Designing a nanobody against a tail assembly chaperone

The target is a tail assembly chaperone, or possibly one domain of it: MSNVFTLDSLREETLRRYAPTKIELSDGSQVELKSVLKLKKKAREAVQEALKEIDNLDELAGDEDDEESDAELAEIVCEAIAKIIRLICTTPRKLLAELEHEDPQIQANLYTAVLTKWIGETQLGEAESSPA

The starting nanobody, numbered sequentially rather than by an antibody scheme: QLQLVESGGGLVQPGGSLRLSCEASGFTFGLNFMYWYRQAPGKQRELVAFISALNLTDYADSVKGRFTISRDNAKNTVYLQMNSLRPEDTAIYYCAKLNPDSPLLRSYWGKGTPVTVSS

Folding the sequences together gives this model.
């Protein structure tokens, strides 16, 4: 009897799904990453293609693991994620500058952390996003 | 058909260890963008750990230093080694893999494996 959802609760849940992911930078300012629900079709397709580049990385490498190959793969990952950031972030140059690092492995980790946060927000919908 | 099957959950005392496994089958993708999430009763699902290309990993602050994600591509399996378990780690643990073909970037999910940390 008392488990009624209010209209305000339903409105807030809906708005949260469309809300941007916010990332606080070192200077205390925030950048915003658009919800996937706010991307137009061409932008979503470009994001999907960049994600596939990362997912297929082992096929592209093909060879043994060595330091030169690892650095090249880290650069490929960073380029793919940078494409995604430019499509989803309202201030991409500011975010990308914050994520720069001399060590390509550390830079790839920083980029991946941002991407994972954004993907994680997509997977954690406010209600009813549980697995089957 | 694409499937993720988790195993290794159970009842364990505080301070104990468990290793969860997630066996993937039917994928044309590698084991990149693999995630462990957990959901405790009455709480929202939270990200626990992930593994991606170049063995890039990250962890929730609440588990950092105690949990380790890893993978064995030959076995199509991702692992979560959970050490120094605490009662607040009690949850159903889910394996997930990002589906890059989903227009809304949804994931494939396993059915979950329950973990209970209790005296």
């Amino acid at each position: 009897m008392s488990n009624v959802f209010t209209l305000d609760s339903l409105r807030e849940e809906t708005l949260r799904r469309y809300a941007p992911t916010k990332i606080e930078l070192s200077d205390g300012s925030q950048v915003e990453l658009k919800s996937v629900l706010k991307l137009k079709k061409k932008a979503r397709e470009a994001v999907q293609e960049a994600l596939k580049e990362i997912d297929n990385l082992d096929e592209l490498a093909g060879d043994e693991d060595d330091e030169e190959s690892d650095a090249e793969l880290a650069e490929i990952v960073c380029e793919a994620i940078a494409k995604i950031i430019r499509l989803i972030c309202t201030t991409p140059r500011k975010l990308l500058a914050e994520l720069e690092h001399e060590d390509p492995q550390i830079q790839a980790n920083l980029y991946t952390a941002v991407l994972t946060k954004w993907i994680g927000e997509t997977q954690l919908g406010e209600a009813e996003s549980s697995p089957a | 058909q694409l499937q993720l099957v988790e195993s290794g959950g159970g009842l364990v005392q505080p301070g104990g260890s468990l290793r969860l496994s997630c066996e993937a089958s039917g994928f044309t993708f590698g084991l990149n963008f693999m995630y462990w999430y957990r959901q405790a009763p009455g709480k929202q699902r939270e990200l626990v750990a992930f593994i991606s290309a170049l063995n890039l990993t990250d962890y929730a602050d609440s588990v950092k230093g105690r949990f380790t994600i890893s993978r064995d591509n030959a076995k199509n399996t991702v692992y979560l080694q959970m050490n120094s378990l605490r009662p607040e780690d009690t949850a159903i643990y889910y394996c997930a893999k990002l589906n890059p073909d989903s227009p809304l970037l949804r994931s494939y999910w396993g059915k979950g494996t329950p973990v209970t940390v209790s005296s």

All structures and binding outcomes described here come from computation, not measurement.

(1) The first variant changes the binder's F to Y at positions 29 and 50, L to S at 98 and D to S at 101. On the target, F29 originally touches D55, F50 rests on T112 and T116, and L98 meets L51 and I119, while D101 hydrogen-bonds through its backbone to Q48 and forms a salt bridge with K52. The set is predicted to be very harmful. The binder docks differently, with Y29 against target V77 and A108, S98 bonded to target E59, and Y50 and S101 without lasting partners. The starting sequence remains the working design.

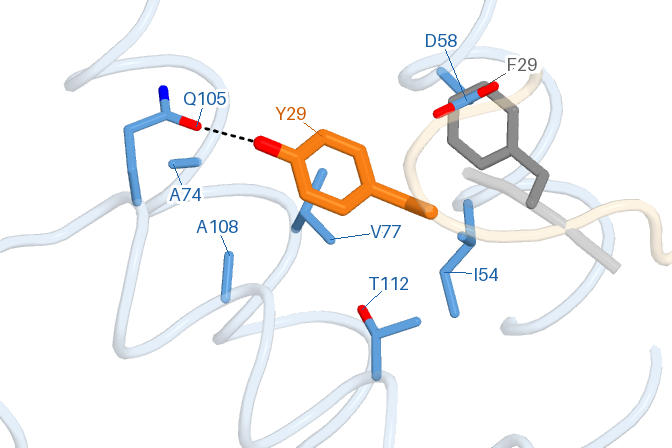
F to Y at position 29 near target D58, V77, Q105 and A108, with the old binder overlaid on the variant's pose (old side chain gray, new orange, target residues blue). Throughout, dashed lines are the polar contacts of just the one model drawn; the text follows the consensus of the predictions, so the two can differ.

(2) F becomes D at position 50 in CDR2, and S becomes K at 102 in CDR3. F50 lies against target T112 and T116, and the S102 backbone bonds to target Q48. By the score, this variant is far inferior. It cannot be placed reliably on the target. Burying a charge where a ring sat is a plausible cause, though the lysine may contribute.

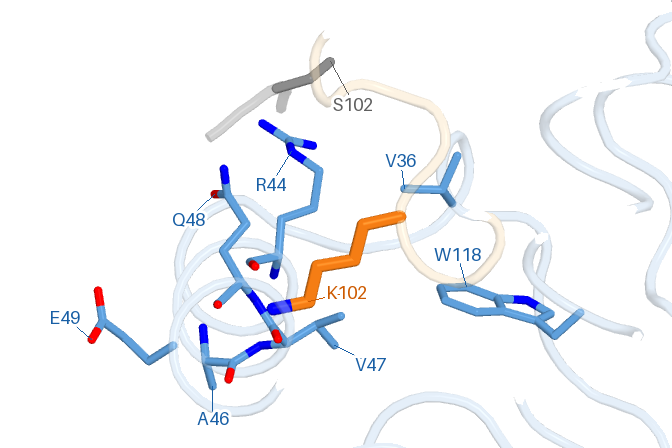
S to K at position 102, overlaid on the working design's pose, near target R44, Q48 and E49.

(3) This variant combines F to L at position 33, F to Y at 50, A to V at 53 and L to T at 105. F33 contacts target L51, I54, L115 and I119, F50 covers the two target threonines, A53 grazes target I54 and L57, and L105 sits among target V36, L51 and W118. Together the substitutions are predicted to be severely harmful. No dependable complex emerges, perhaps because several hydrophobic contacts are disturbed at once.

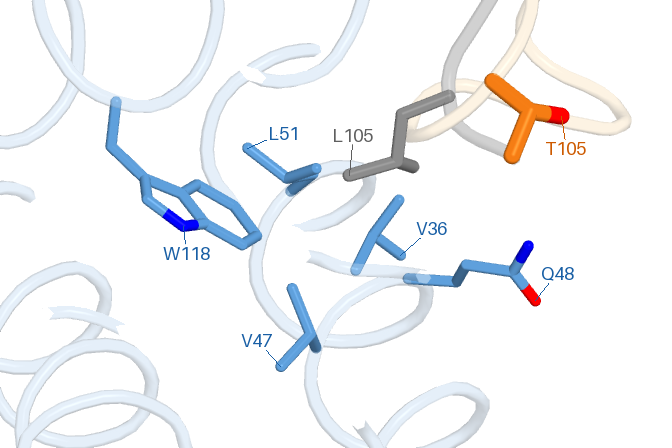
L to T at position 105, with target V36, L51 and W118.

(4) The substitutions are G to K at position 30, L to Q at 104, R to Y at 106 and S to G at 107. Beforehand, G30 brushes target D55, L104 touches target L37, R106 lies near the similarly charged target R17, and S107 hydrogen-bonds to target Q123. The variant is inferior by the score. K30 gains a salt bridge to target D55 and Y106 meets target G125 and E126, but F33 loses target L51 and L54 loses target V77. The new contacts may not repay the lost hydrophobic packing.

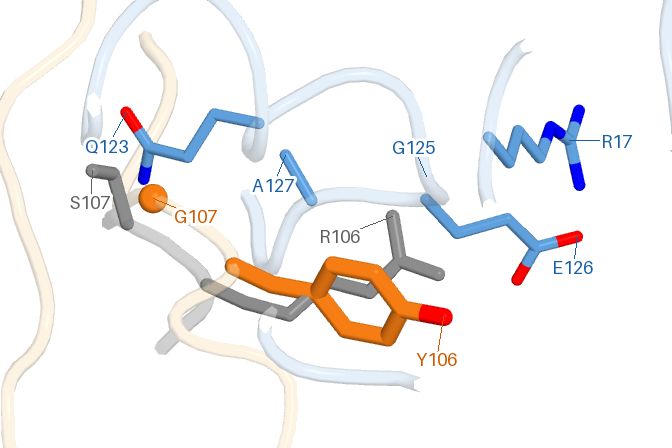
R to Y at position 106 and S to G at 107, with target R17, Q123, G125 and E126.

(5) Two aspartates enter CDR3: S to D at position 102, where the backbone bonds to target Q48, and L to D at 104, where leucine touches target L37. The pair is predicted to be helpful and joins the working design. Both contacts survive, and D104 adds a salt bridge to target R44. Negative charge may suit this neighborhood, but neither substitution can claim the gain alone.

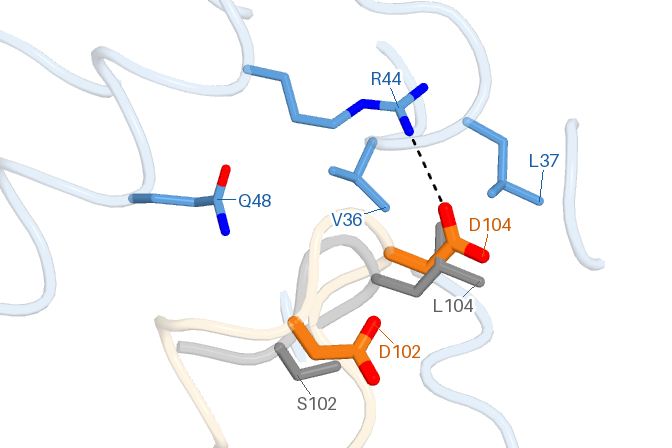
S to D at position 102 and L to D at 104, with target L37, R44 and Q48.

(6) Here G changes to S at position 30, D to Y at 58, P to I at 100 and R to E at 106. G30 skims target D55 and D58, and the binder's own D58 pairs with target K117. P100 contacts target Q48 and K52, and R106 is near target R17. The result is much inferior by the score. The binder shifts: Y58 reaches target G120 and E121 and I100 meets target L51, while F33, Y35 and L98 each give up hydrophobic packing. That displacement may explain the cost.

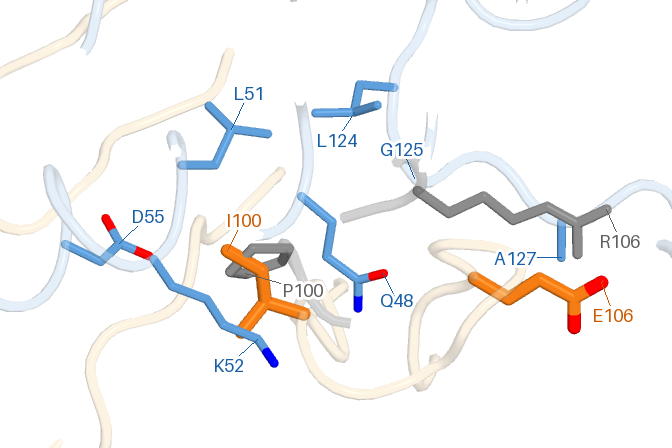
P to I at position 100 and R to E at 106, with target Q48, L51, K52 and G125.

(7) A single substitution, L to N at position 54, alters a CDR2 residue resting on target L73. It is predicted to be harmful. Asparagine still reaches L73, but a polar amide is probably a poorer partner for that hydrocarbon side chain.

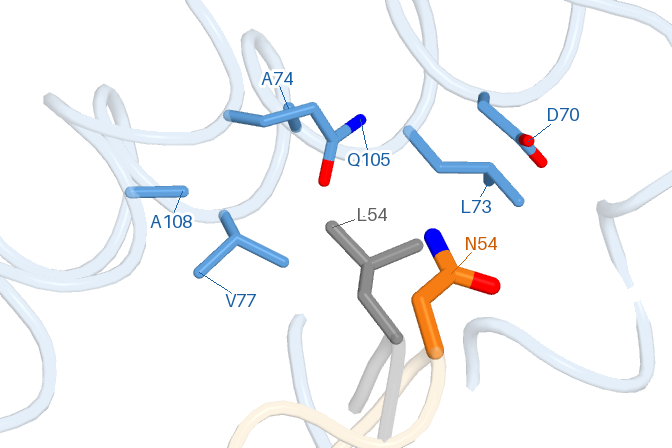
L to N at position 54, with target L73, A74 and V77.

(8) D to F at position 58 accompanies R to E at 106. Binder D58 has a salt bridge to target K117, and R106 neighbors target R17. The score marks this variant as far inferior, and its placement is uncertain. Reversing a charge to relieve repulsion looks sensible on paper, but either that reversal or the exchange of a salt bridge for a bulky ring could be responsible.

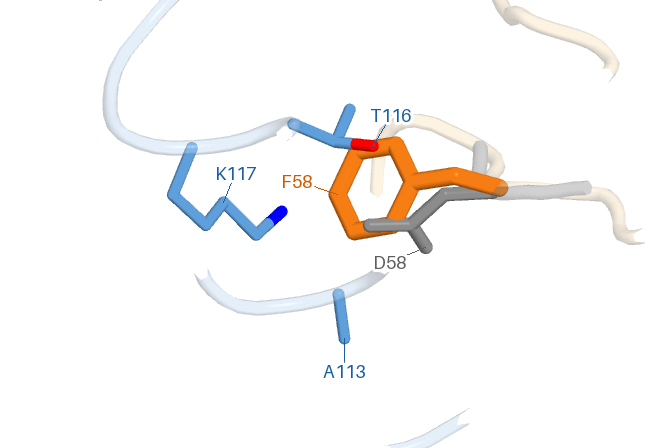
D to F at position 58, overlaid on the working design's pose, with target A113, T116 and K117.

(9) This variant carries G to S at position 30, N to D at 55, P to I at 100 and R to Y at 106. G30 only grazes the target, N55 has no regular partner, P100 contacts target Q48 and K52, and R106 sits by target R17. The combination is superior by the score, and all four substitutions are carried forward. S30 hydrogen-bonds to target D55, and I100 spreads across target Q48, L51, K52 and D55, although L98 loses target L51. Y106 removes the like-charge pairing while making little contact, and binder D55 stays unengaged. S30 and I100 also appear in variant 6, so their companions probably account for the opposite outcomes.

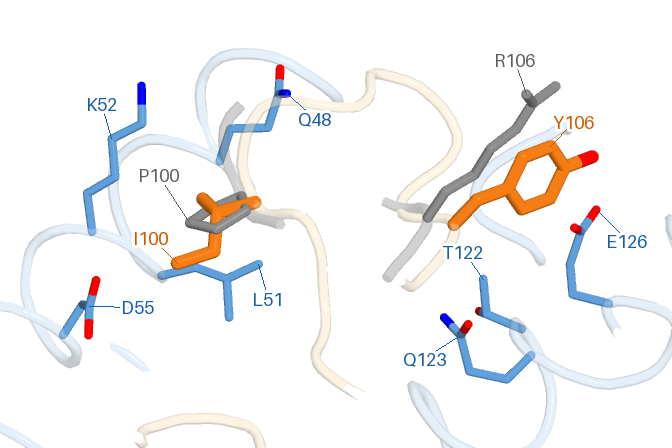
P to I at position 100 and R to Y at 106, with target Q48, L51, K52, D55 and Q123.

(10) L to V at position 56 shortens a CDR2 side chain that touches target V77, A108 and N109. The change is predicted to be harmless, and with no gain the working design keeps leucine. Valine settles against target N109, T112 and A113, apparently trading one small patch for a comparable one.

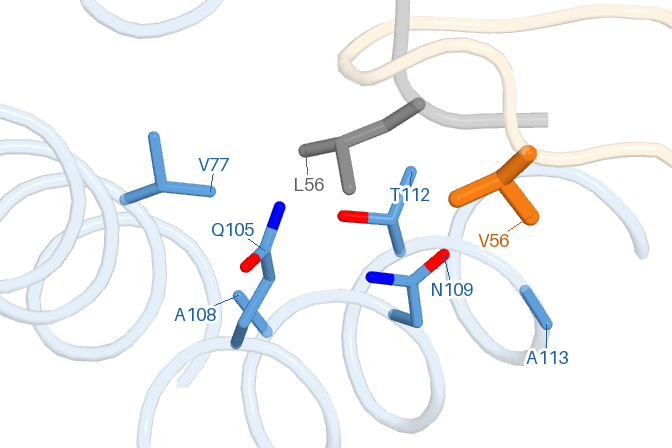
L to V at position 56, with target V77, A108, N109, T112 and A113.

(11) D to L at position 104 restores the starting residue, replacing an aspartate that touches target L37 and pairs with target R44. The variant is about level by the score, and D104 stays. Leucine keeps the L37 contact without the salt bridge, which therefore seems dispensable. This hints that D102 matters in variant 5, although the surrounding sequence has since changed.

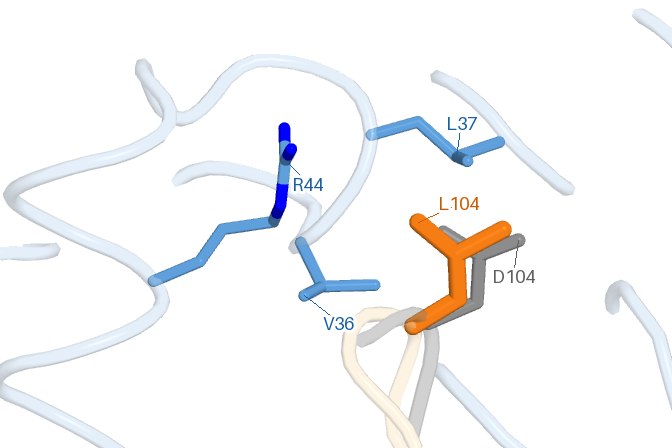
D to L at position 104, with target V36, L37 and R44.

(12) D to S at position 101 is now made alone. The aspartate bonds to target Q48 through its backbone and to target K52 through its charge. Replacing it is predicted to be very harmful. No reliable binding arrangement remains, suggesting that this carboxylate, unlike the one at 104, helps hold CDR3 in place.

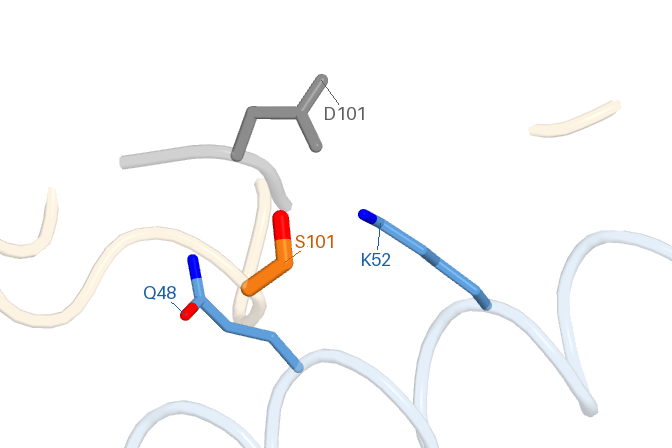
D to S at position 101, overlaid on the working design's pose, with target Q48 and K52.

(13) N goes to S at position 32, F to I at 33, D to Y at 58 and I to H at 100. N32 hydrogen-bonds to target D55 and D58, F33 and I100 share target L51 and D55, and binder D58 now lies against target A113 and T116. This variant proves far inferior by the score. Its docking is unresolved, possibly because three substitutions disturb the same target helix.

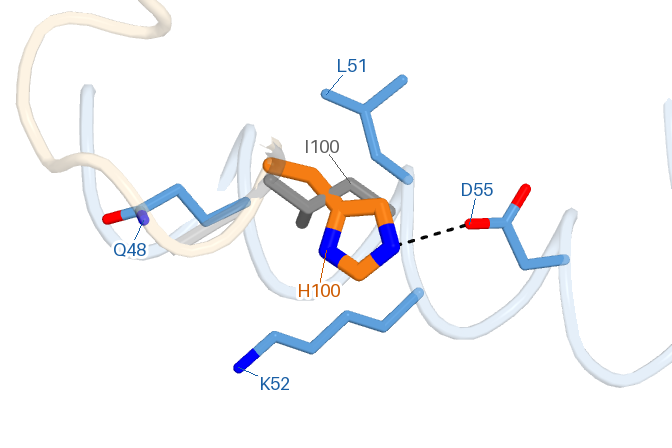
I to H at position 100, with target Q48, L51, K52 and D55.

(14) L to R at position 105 replaces the leucine that nestles among target V36, L51 and W118. The substitution is predicted to be strongly harmful, leaving no trustworthy pose. A long, charged side chain probably cannot fit this hydrophobic site or recover the cost of shedding its water.

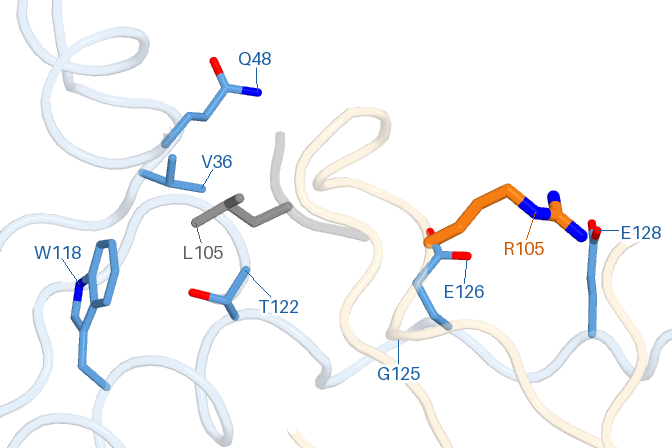
L to R at position 105, overlaid on the working design's pose, with target V36, Q48 and W118.

(15) Y to F at position 35 removes the hydroxyl from a ring that leans on target I119. It is predicted to be harmless, and the working design retains tyrosine. Phenylalanine makes the same contact, so the hydroxyl appears to add little.

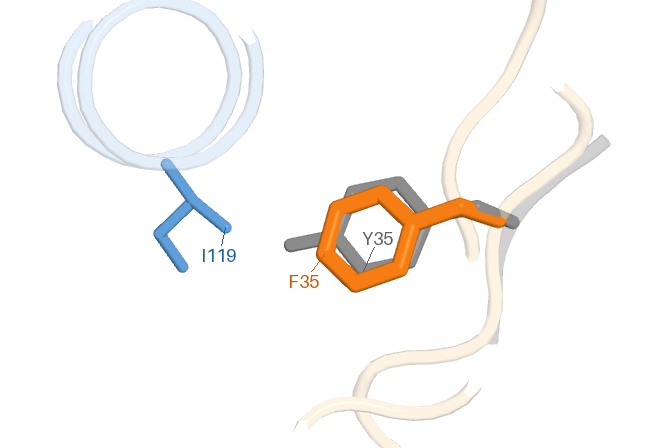
Y to F at position 35, with target I119.

(16) I to L at position 100 moves the branch of a side chain lying across target Q48, L51, K52 and D55. The score is essentially unchanged, and isoleucine stays. Leucine preserves the backbone bond to Q48 and packs against the other three, suggesting that the exact branching is unimportant.

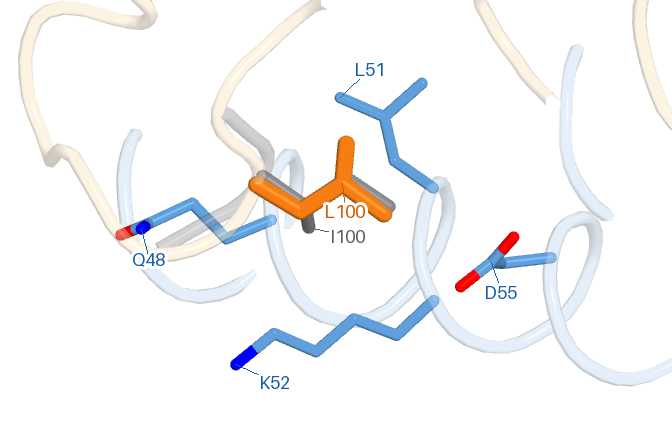
I to L at position 100, with target Q48, L51, K52 and D55.

(17) S to M at position 52 lengthens a CDR2 residue that scarcely reaches target I54. This is predicted to be helpful, and methionine enters the working design. It contacts target I54, T112 and L115, probably filling a largely nonpolar gap between two helices that serine leaves open. Because it is the only substitution, the gain can be assigned to it.

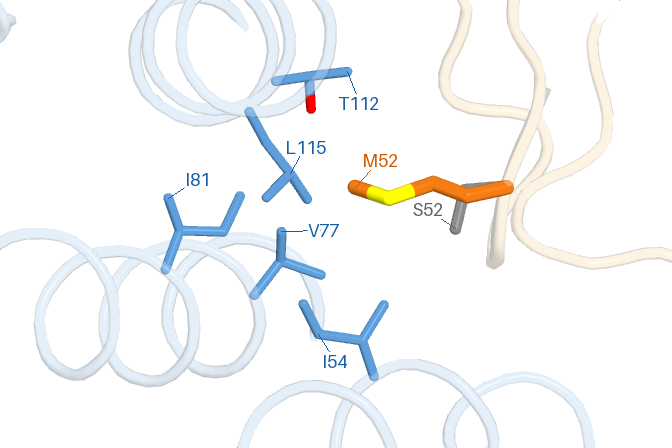
S to M at position 52, with target I54, V77, I81, T112 and L115.

(18) S to K at position 30 comes with I to E at 100. S30 hydrogen-bonds to target D55, and I100 rests on target L51, K52 and D55. By the score the pair is far inferior, and no convincing complex forms. Glutamate may be poorly suited beside the hydrophobic L51 and acidic D55, but K30, also present in variant 4, could share the blame.

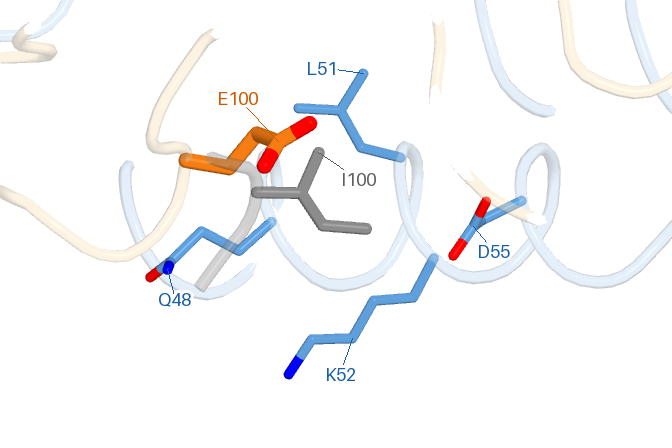
I to E at position 100, overlaid on the working design's pose, with target Q48, L51, K52 and D55.

The best design overall is variant 17: QLQLVESGGGLVQPGGSLRLSCEASGFTFSLNFMYWYRQAPGKQRELVAFIMALDLTDYADSVKGRFTISRDNAKNTVYLQMNSLRPEDTAIYYCAKLNIDDPDLYSYWGKGTPVTVSS

It carries G to S at position 30, S to M at 52, N to D at 55, P to I at 100, S to D at 102, L to D at 104 and R to Y at 106. It is far superior to the start by the score, and its interface is predicted with confidence.

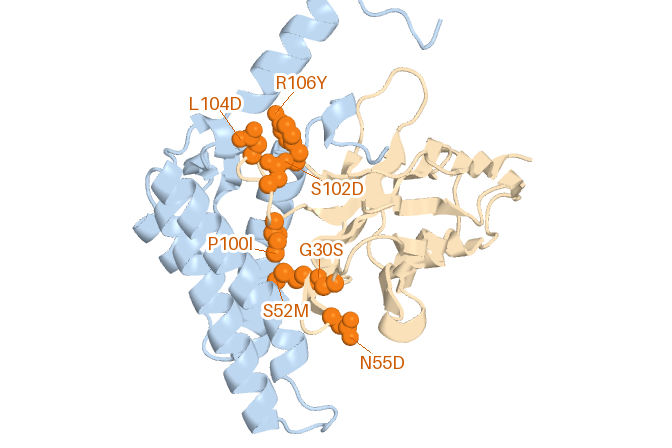
The final complex, with the target pale blue, the binder pale orange and side chains that differ from the start as orange spheres.

The predictions favor a binder that covers the target's hydrophobic helix faces with nonpolar side chains. Binder L105 sits against target V36, L51 and W118, F33 covers target L51 and I54, F50 rests on target T112, T116 and I119, and M52 reaches between target I54 and L115. Leucine is preferred to asparagine at binder position 54. There is latitude at 100 (I or L), 56 (L or V), 35 (Y or F) and 104 (D or L).

Around this core, the predictions favor aspartate at binder position 101, facing target K52. The best design also has backbone bonds from CDR3 to target Q48, polar S30 and N32 facing target D55, an acidic residue at 102 and an uncharged one at 106, though none of these is tested alone. The clearest things to avoid are arginine at 105 and serine in place of D101. Lysine at 30, replacements for F33 or F50, an aromatic ring at 58, histidine or glutamate at 100, and glutamate at 106 also deserve caution, although they appear only in combinations and their separate effects remain unknown.